Changing a minibinder against ribosomal protein bL9

Our target is large ribosomal subunit protein bL9, from Pseudomonadota.

Target sequence: MQIILLDKVVNLGNLGEIVKVKDGYARNFLIPSGRARRATEANKAEFEAKRAELEKAAAAKLAEAQAQGEKLGGTTVKLTQKAGVDGRLFGSVTNHDIAEELNKQGYKIAKSQVRLPSGPIKTVGDSTVSVALHTDVVVEVTVSVYGETA

Starting binder sequence: SSEEELDRERQRRFLERAQEAMEEIGDRMDETEDDPKLQKKYRRQMRILHEYQEVAAKRPKLAGAFEFEDGKPNLPGFDDDDQ

The two are predicted to dock like this:
Amino acid sequence: MQIILLDKVVNLGNLGEIVKVKDGYARNFLIPSGRARRATEANKAEFEAKRAELEKAAAAKLAEAQAQGEKLGGTTVKLTQKAGVDGRLFGSVTNHDIAEELNKQGYKIAKSQVRLPSGPIKTVGDSTVSVALHTDVVVEVTVSVYGETA
Amino acid sequence: SSEEELDRERQRRFLERAQEAMEEIGDRMDETEDDPKLQKKYRRQMRILHEYQEVAAKRPKLAGAFEFEDGKPNLPGFDDDDQ
């Protein structure tokens, strides 16, 4: 299926590019999520008529994400969990726990935006995690996990 | 350096494998339109793959930690059932 990108999509291209993808990927993800439209002649003409508005909206999304990234990037999130004397957590720290703590601090972060490079955190100490605010805005946050010895 | 070269190769590999997985999930969604539980699962998996693709594209070093084992990505929440 040929599609017109309505926003930048990783591995596919930038806004306004026409790319070929599998039908199911387009039908079940790209089109319903508003990232693409079928590249019919009617849709191509409609896209060109709306190009300036779409580019303005994309720039505003990027600018907002960049502003949030400047506030969030390089921050430290402190979490306390039960741990053994060896520093192993009895449970783990997940992206949900990190998102929840960030939201307590006044951010608006979905757990799906928090990326753990090695999966759930299982030991006390500092770890670097990623928060994906936008396709082009990924920031790093330090997660400091403290052990509760009681 | 050879470490940076490995990170970029792992990044490229993950981006490609994630794209292939999303395309396969899309096909499975077409084949299972009448199963709402599978549709929920596949939509979540599609979203997770897409979002980790975004991280991997920006951060080659982090992308090296994202792997496929036995055809499944090692991404948090990927195999969770809907609650």

Every structure and every shift in binding described here is a computational prediction, not an experimental observation.

We begin with Glu9Arg + Leu15Ile + Leu62Phe in the binder. Glu9 has no steady partner, Leu15 makes a backbone hydrogen bond to target Asn11, and Leu62 rests on target Pro117. Predicted binding is stronger, and this becomes the parent sequence, on which we build. Ile15 lies against target Asn11, while Phe62 reaches target Pro117, Ser130 and Glu140. The broad ring may help by covering more surface, though we cannot separate the three changes.

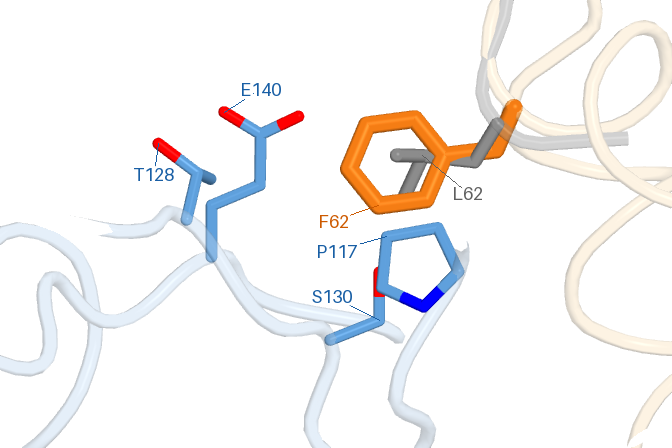
Leu62Phe, with the old side chain gray, the new one orange, and target Pro117, Thr128, Ser130 and Glu140 blue. Only one of the repeated predictions is pictured each time, with dashes for its possible hydrogen bonds; the discussion ignores those that don't recur across predictions.

Next comes Met22Glu + Asp27Glu + Lys58Tyr. Met22 leans on target Tyr25, Asp27 forms a salt bridge with target Lys22, and Lys58 hydrogen-bonds to the backbone of target Asp136. The modelled interface deteriorates, so the parent sequence stays. Glu22 hydrogen-bonds to target Tyr25 and Tyr58 covers target Asp136 through Val138, but the salt bridge is gone, which may outweigh those gains.

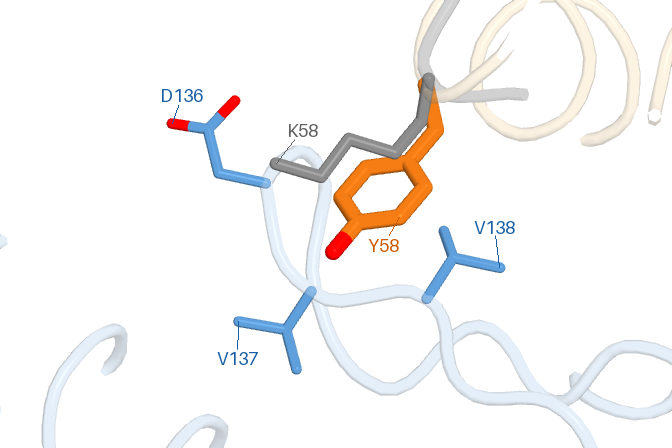
Lys58Tyr beside target Asp136, Val137 and Val138.

Now take Arg28Leu + Lys58Gln + Arg59Ile. Arg28 makes no lasting contact, while Lys58 and Arg59 hydrogen-bond to the target backbone at Asp136 and Val138, respectively. This design is predicted to bind far better and becomes the parent sequence. Gln58 touches target Asp136 and Val138, Ile59 lies along the target strand from Val138 to Glu140, and binder Glu51, Tyr52 and Glu54 gain contacts at target Arg115 and Leu116. A branched hydrophobic side chain plausibly suits that valine-rich strand, but the credit belongs to the set.

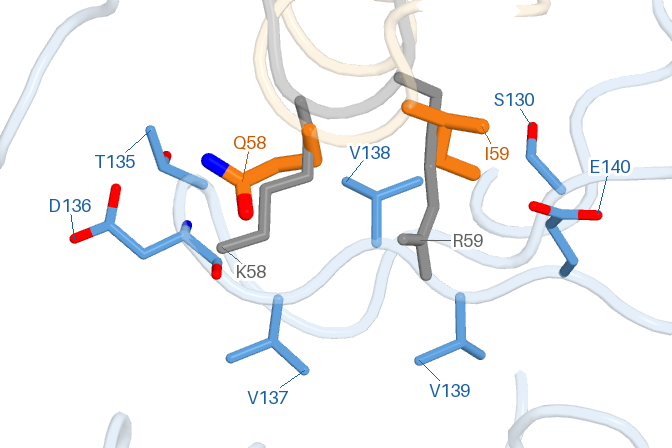
Arg59Ile and Lys58Gln with target Ser130 and Thr135 through Glu140.

The fourth trial is Tyr52Arg + Ala57Leu + Phe66Glu. Tyr52 sits against target Arg115 and Leu116, hydrogen-bonding to the latter's backbone; Ala57 touches target Val10, and Phe66 target Pro117. The combination is predicted to be severely damaging. Leu57 keeps its partner, but Glu66 only grazes the target, and Arg52 puts positive charge beside target Arg115. Repulsion and lost aromatic packing probably both contribute.

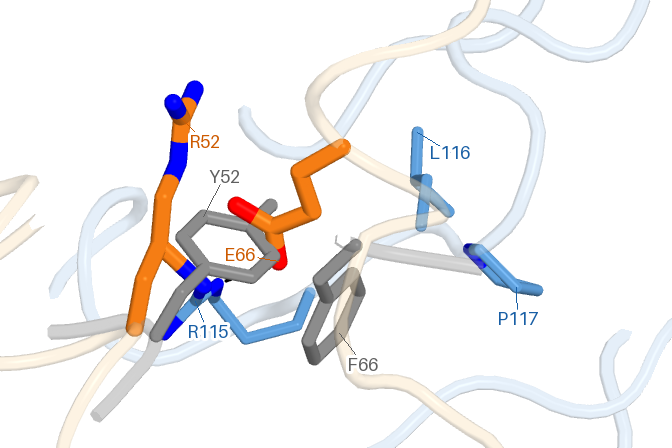
Tyr52Arg and Phe66Glu near target Arg115, Leu116 and Pro117.

Consider Gln19Ile + Asp30Asn + Phe62Met. Gln19 touches target Tyr25, Asp30 pairs with target Arg27 and Asn28, and Phe62 now rests on target Thr128 through Ser130. Predicted binding is much weaker. The binder shifts, Ile19 makes little contact, and Met62 moves to target Arg115 through Pro117. Neutral Asn30 keeps the hydrogen bond to target Asn28 but loses the salt bridge, so two separate anchors seem to loosen.

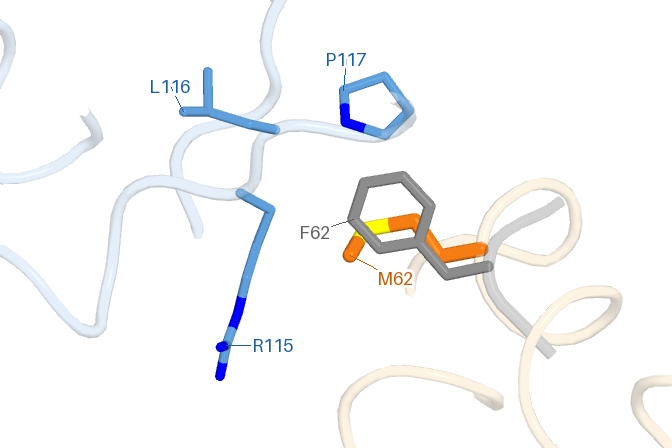
Phe62Met by target Arg115 through Pro117, with the old binder overlaid on the new pose.

In Glu51Asp + Tyr52Lys + Glu54Gln, all three original residues contact target Arg115, Glu54 through a salt bridge. These changes are predicted to destabilize the complex greatly. Asp51 and Lys52 find no steady partner, and Gln54 touches target Val10 instead. Shortening one acid, neutralizing another and adding a positive charge likely leaves a poor match for the arginine.

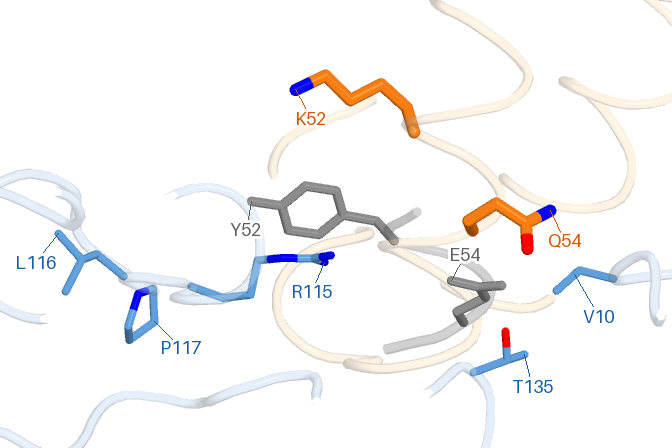
Glu54Gln and Tyr52Lys with target Val10, Arg115, Leu116 and Thr135.

We turn to Ile15Arg + Gln19Glu + Met46Phe. Ile15 touches target Asn11, Gln19 target Tyr25, and Met46 target Tyr25 and Phe29. The modelled interface deteriorates sharply. Arg15 and Phe46 retain those partners, but Glu19 leaves the tyrosine, as does binder Glu23. Poorer coverage of that ring may matter, though it hardly explains so large a drop.

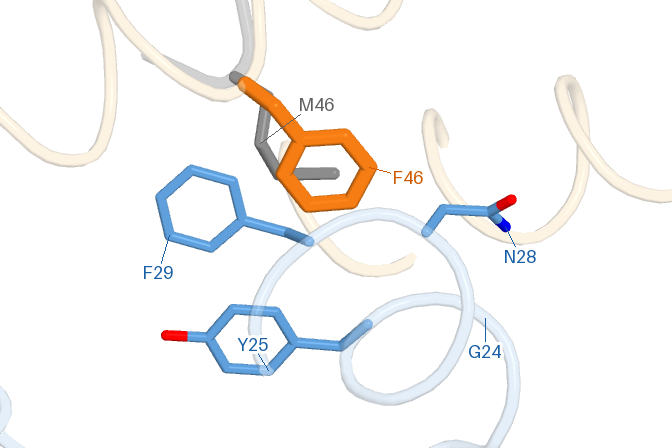
Met46Phe among target Gly24, Tyr25, Asn28 and Phe29.

What about Tyr52Phe + Val55His + Gln58Tyr? Tyr52 bonds to the backbone of target Leu116, Val55 touches target Arg115 and Ser130, and Gln58 meets target Asp136 and Val138. The variant is predicted to bind far worse. Tyr58 keeps its neighbours, and His55 adds hydrogen bonds to target Gln113 and Ser130. However, Phe52 loses the backbone bond, and binder Glu51 and Glu54 lose their bonds to target Arg115. The new contacts apparently cannot replace that network.

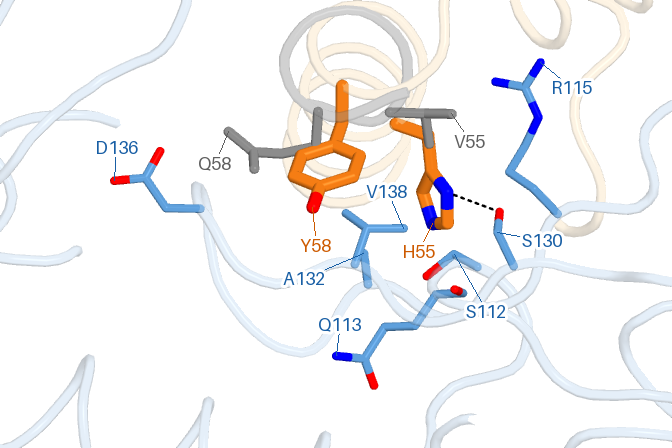
Val55His and Gln58Tyr with target Gln113, Arg115, Ser130, Asp136 and Val138.

The ninth trial is His50Arg + Glu51His + Gln53Lys. His50 touches target Phe29 and hydrogen-bonds to target Arg35, Glu51 engages target Arg115, and Gln53 rests on target Val10. Predicted binding is far weaker. Lys53 gains a bond to that valine's backbone, but Arg50 faces the like charge of target Arg35, and His51 and Tyr52 let go of target Arg115. Added positive charge probably fits badly among these arginines.

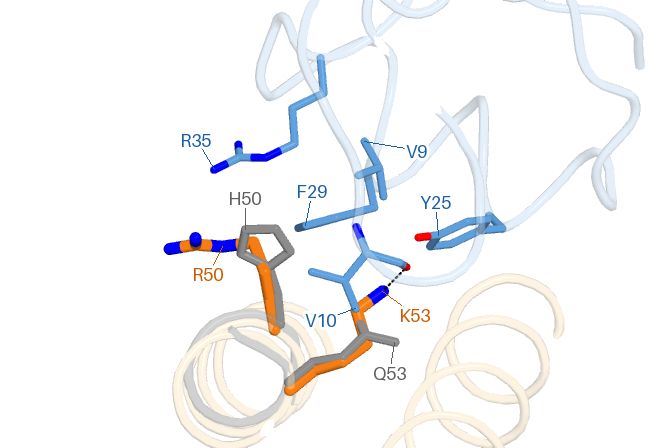
His50Arg and Gln53Lys near target Val10, Phe29 and Arg35, with the old binder overlaid on the new pose.

Then we have Ile15Lys + Arg47Lys + Ala57Glu. Ile15 meets target Asn11, Arg47 just brushes target Phe29, and Ala57 meets target Val10. The set is predicted to be damaging. Lys15 adds a backbone hydrogen bond to target Asn11, Lys47 has no stable contact, and Glu57 stays on the valine. Placing a charge against that nonpolar side chain may be costly.

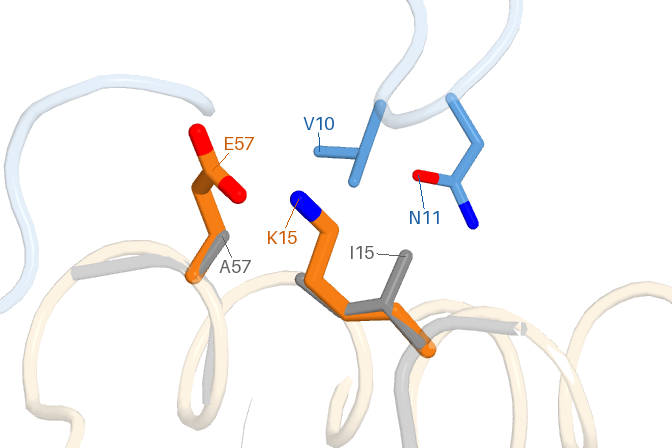
Ile15Lys and Ala57Glu beside target Val10 and Asn11.

With Met22Tyr + Lys61Leu + Phe62His, we start from Met22 on target Tyr25, Lys61 in a salt bridge with target Glu140, and Phe62 on target Thr128 through Ser130. The design is predicted to bind much worse. Tyr22 keeps its partner, but the binder repositions, leaving Leu61 and His62 scarcely in contact. Losing both the charge pair and the hydrophobic ring may release this helix from the target's strands.

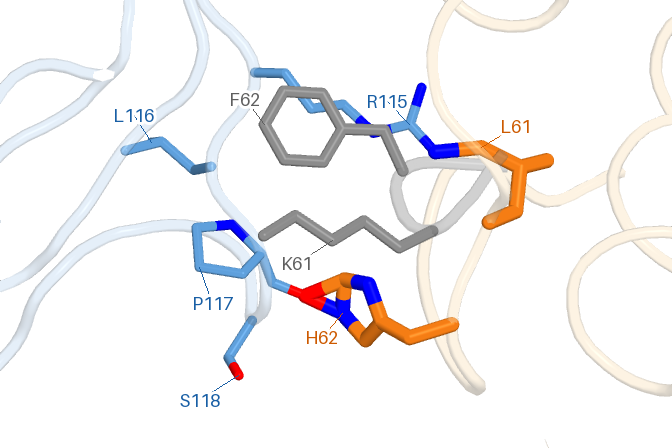
Phe62His and Lys61Leu by target Arg115 through Ser118, with the old binder overlaid on the new pose.

Next is Arg44Glu + Val55Ile + Gln58Lys. Arg44 has no regular partner, Val55 touches target Arg115 and Ser130, and Gln58 touches target Asp136 and Val138. The modelled interface deteriorates greatly. Lys58 regains its bond to the backbone of target Asp136, but Ile55 leaves the serine, and binder Glu51 and Glu54 lose their bonds to target Arg115. Extra bulk at binder position 55, as with histidine earlier, may disturb that network.

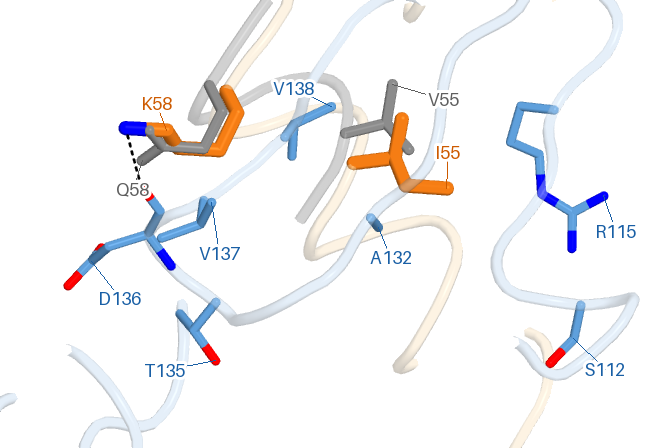
Gln58Lys and Val55Ile with target Arg115, Asp136 and Val138.

Now look at Met22Ala + Gly26Ala + Tyr52Met. Met22 contacts target Tyr25, Gly26 makes a backbone hydrogen bond to target Asn28, and Tyr52 holds target Arg115 and Leu116. This is predicted to destabilize the complex severely. Both alanines preserve the old contacts, and Ala26 adds target Gly24, whereas Met52 settles on nothing. The missing tyrosine is a plausible cause, though it was not changed alone.

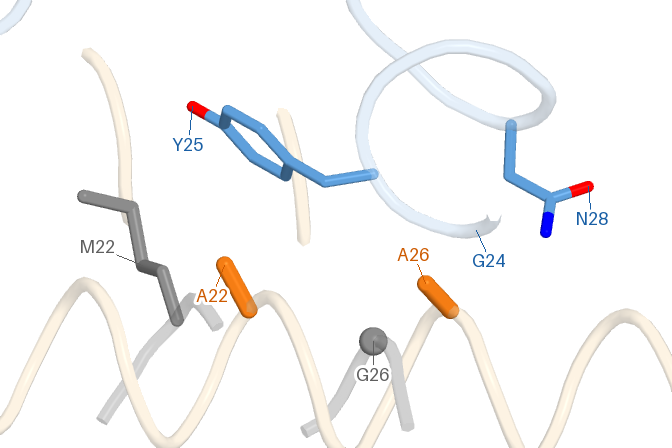
Gly26Ala and Met22Ala beside target Gly24, Tyr25 and Asn28.

The fourteenth trial is Asp30Glu + Glu51Asp + Lys61Asn. The original residues engage target Arg27, Arg115 and Glu140, respectively. Predicted binding is weaker. Glu30 maintains its salt bridge, but Asp51 only skims target Ser112, and Asn61 loses the charge pair. Aspartate may simply be too short at binder position 51, despite carrying the same charge.

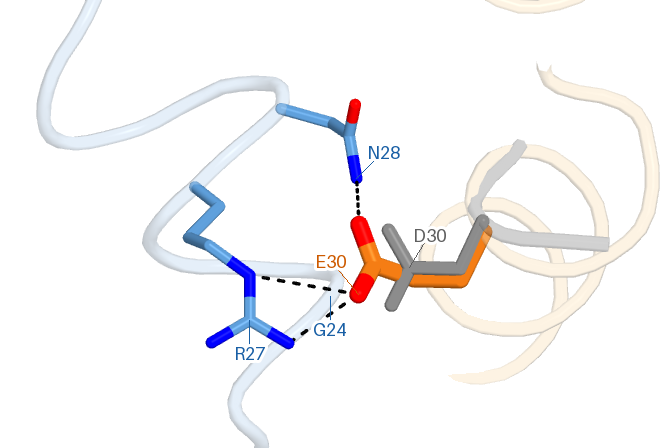
Asp30Glu with target Gly24, Arg27 and Asn28, the old binder overlaid on the new pose.

We move to Arg47His + Glu51Asn + Phe62Leu. Arg47 grazes target Phe29, Glu51 has a backbone hydrogen bond to target Arg115, and Phe62 covers target Thr128 through Ser130. The changes are predicted to be highly damaging. His47 settles against target Phe29, but Asn51 loses the hydrogen bond and Leu62 hardly reaches the strand. This again suggests that the phenyl ring's breadth is useful.

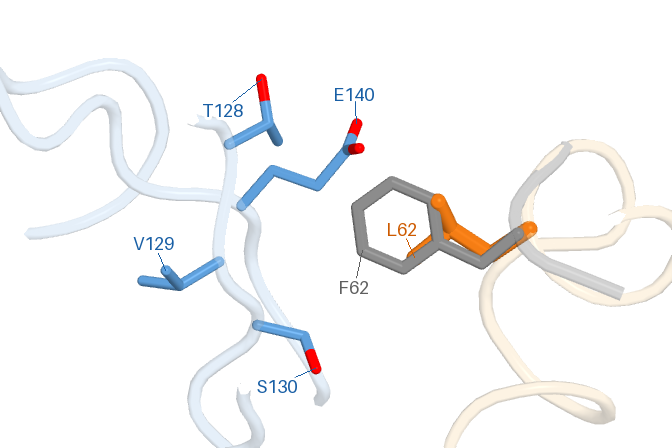
Phe62Leu near target Thr128, Val129, Ser130 and Glu140.

Take Tyr52Phe + Gln53Ile + Lys61Glu. Tyr52 hydrogen-bonds to target Leu116, Gln53 touches target Val10, and Lys61 pairs with target Glu140. The variant is predicted to bind far worse. Ile53 stays on the valine, but Phe52 makes only glancing contact and Glu61 has no steady partner. Removing the hydroxyl and reversing the charge are both likely costs.

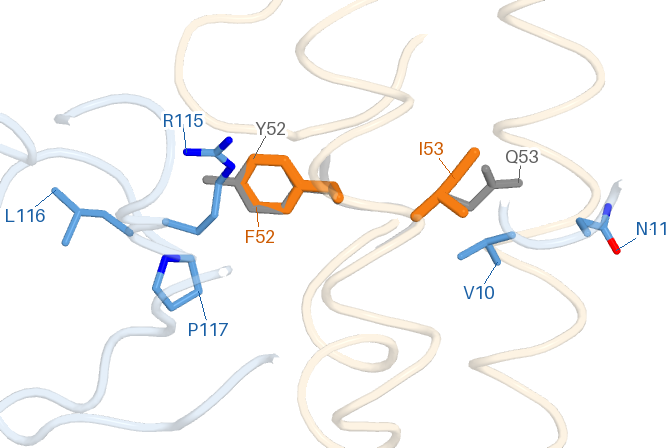
Tyr52Phe and Gln53Ile with target Val10, Asn11, Arg115 and Leu116.

In Ile15Val + Glu54Leu + Lys61Arg, Ile15 starts on target Asn11, Glu54 bonds to target Arg115 and Thr135, and Lys61 pairs with target Glu140. The modelled interface deteriorates. Val15 and Arg61 preserve their interactions, while Leu54 rests against target Val10 and Thr135. Nonpolar contact there probably cannot repay a lost salt bridge and hydrogen bond.

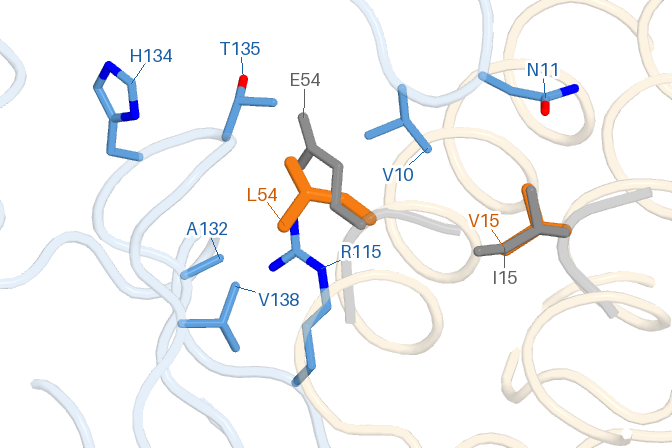
Glu54Leu and Ile15Val with target Val10, Asn11, Arg115 and Thr135.

Consider Asp27Phe + Met46Ser + Gln53Lys. Asp27 pairs with target Lys22, Met46 lies against target Tyr25 and Phe29, and Gln53 touches target Val10. Predicted binding is much weaker. The binder cannot be placed reliably, so we have no new contacts to read. Losing a salt bridge and hydrophobic packing together is one possible explanation.

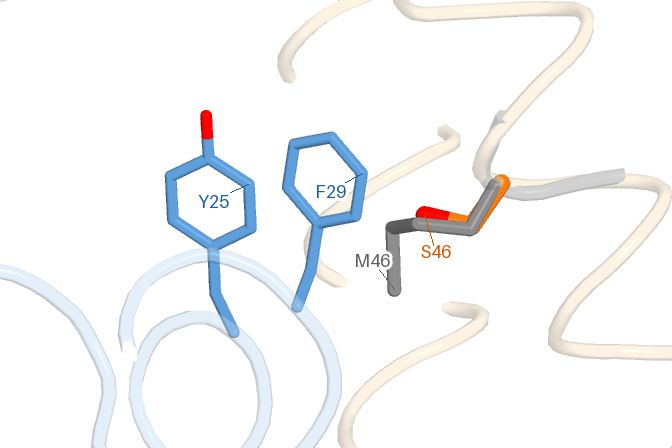
Met46Ser by target Tyr25 and Phe29, with the variant overlaid on the earlier pose.

Then comes Met29His + His50Tyr + Pro76His. Met29 touches target Asn28, His50 engages target Phe29 and Arg35, and Pro76 rests on the target loop from Pro117 to Gly119. The set is predicted to destabilize the complex greatly. The binding arrangement is too uncertain for contacts to tell us why.

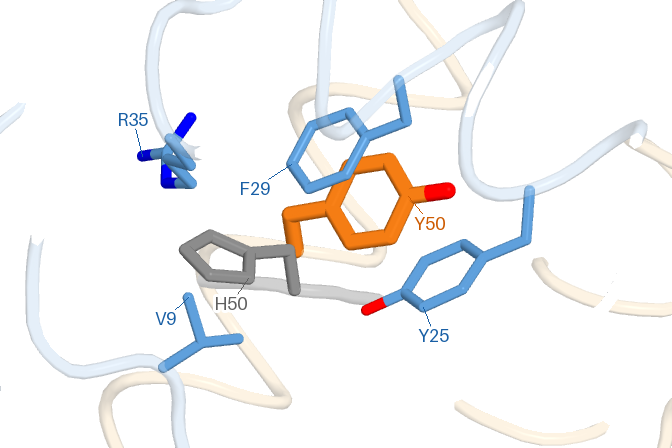
His50Tyr near target Val9, Tyr25, Phe29 and Arg35, with the variant overlaid on the earlier pose.

The best design is therefore the parent sequence from the third trial, carrying Glu9Arg + Leu15Ile + Arg28Leu + Lys58Gln + Arg59Ile + Leu62Phe. It is predicted to bind far better than the start, with a confidently modelled interface.

Final binder sequence: SSEEELDRRRQRRFIERAQEAMEEIGDLMDETEDDPKLQKKYRRQMRILHEYQEVAAQIPKFAGAFEFEDGKPNLPGFDDDDQ

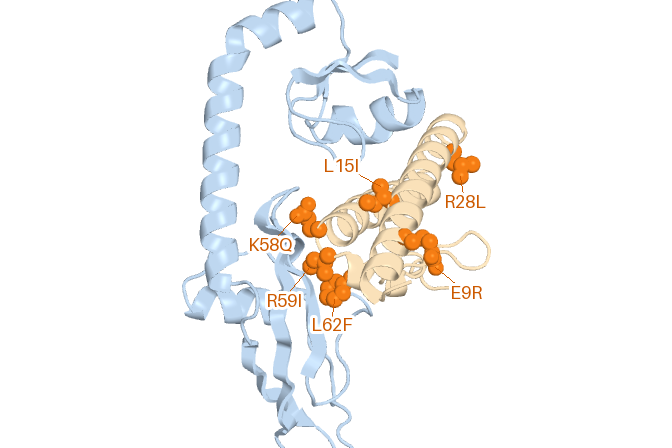
The whole final complex, with the target pale blue, the binder pale orange, and side chains that differ from the start as orange spheres.

So what does this target want? Because changes always came in groups, each preference is an inference. Around target Arg115 and Leu116, the predictions favor long acids at binder positions 51 and 54, tyrosine with its hydroxyl at 52, and a compact valine at 55. Along the target's strands, they favor neutral Gln58, hydrophobic Ile59 and Phe62, and a positive charge at binder position 61 facing target Glu140.

At the other patch, the predictions favor keeping binder Asp27 and an acid at 30 opposite target Lys22 and Arg27, binder Met22 and Met46 against target Tyr25, and binder His50 beside target Phe29 and Arg35. They argue against positive charges next to the target's arginines, extra bulk at binder position 55, and new contacts gained at the expense of the network around target Arg115.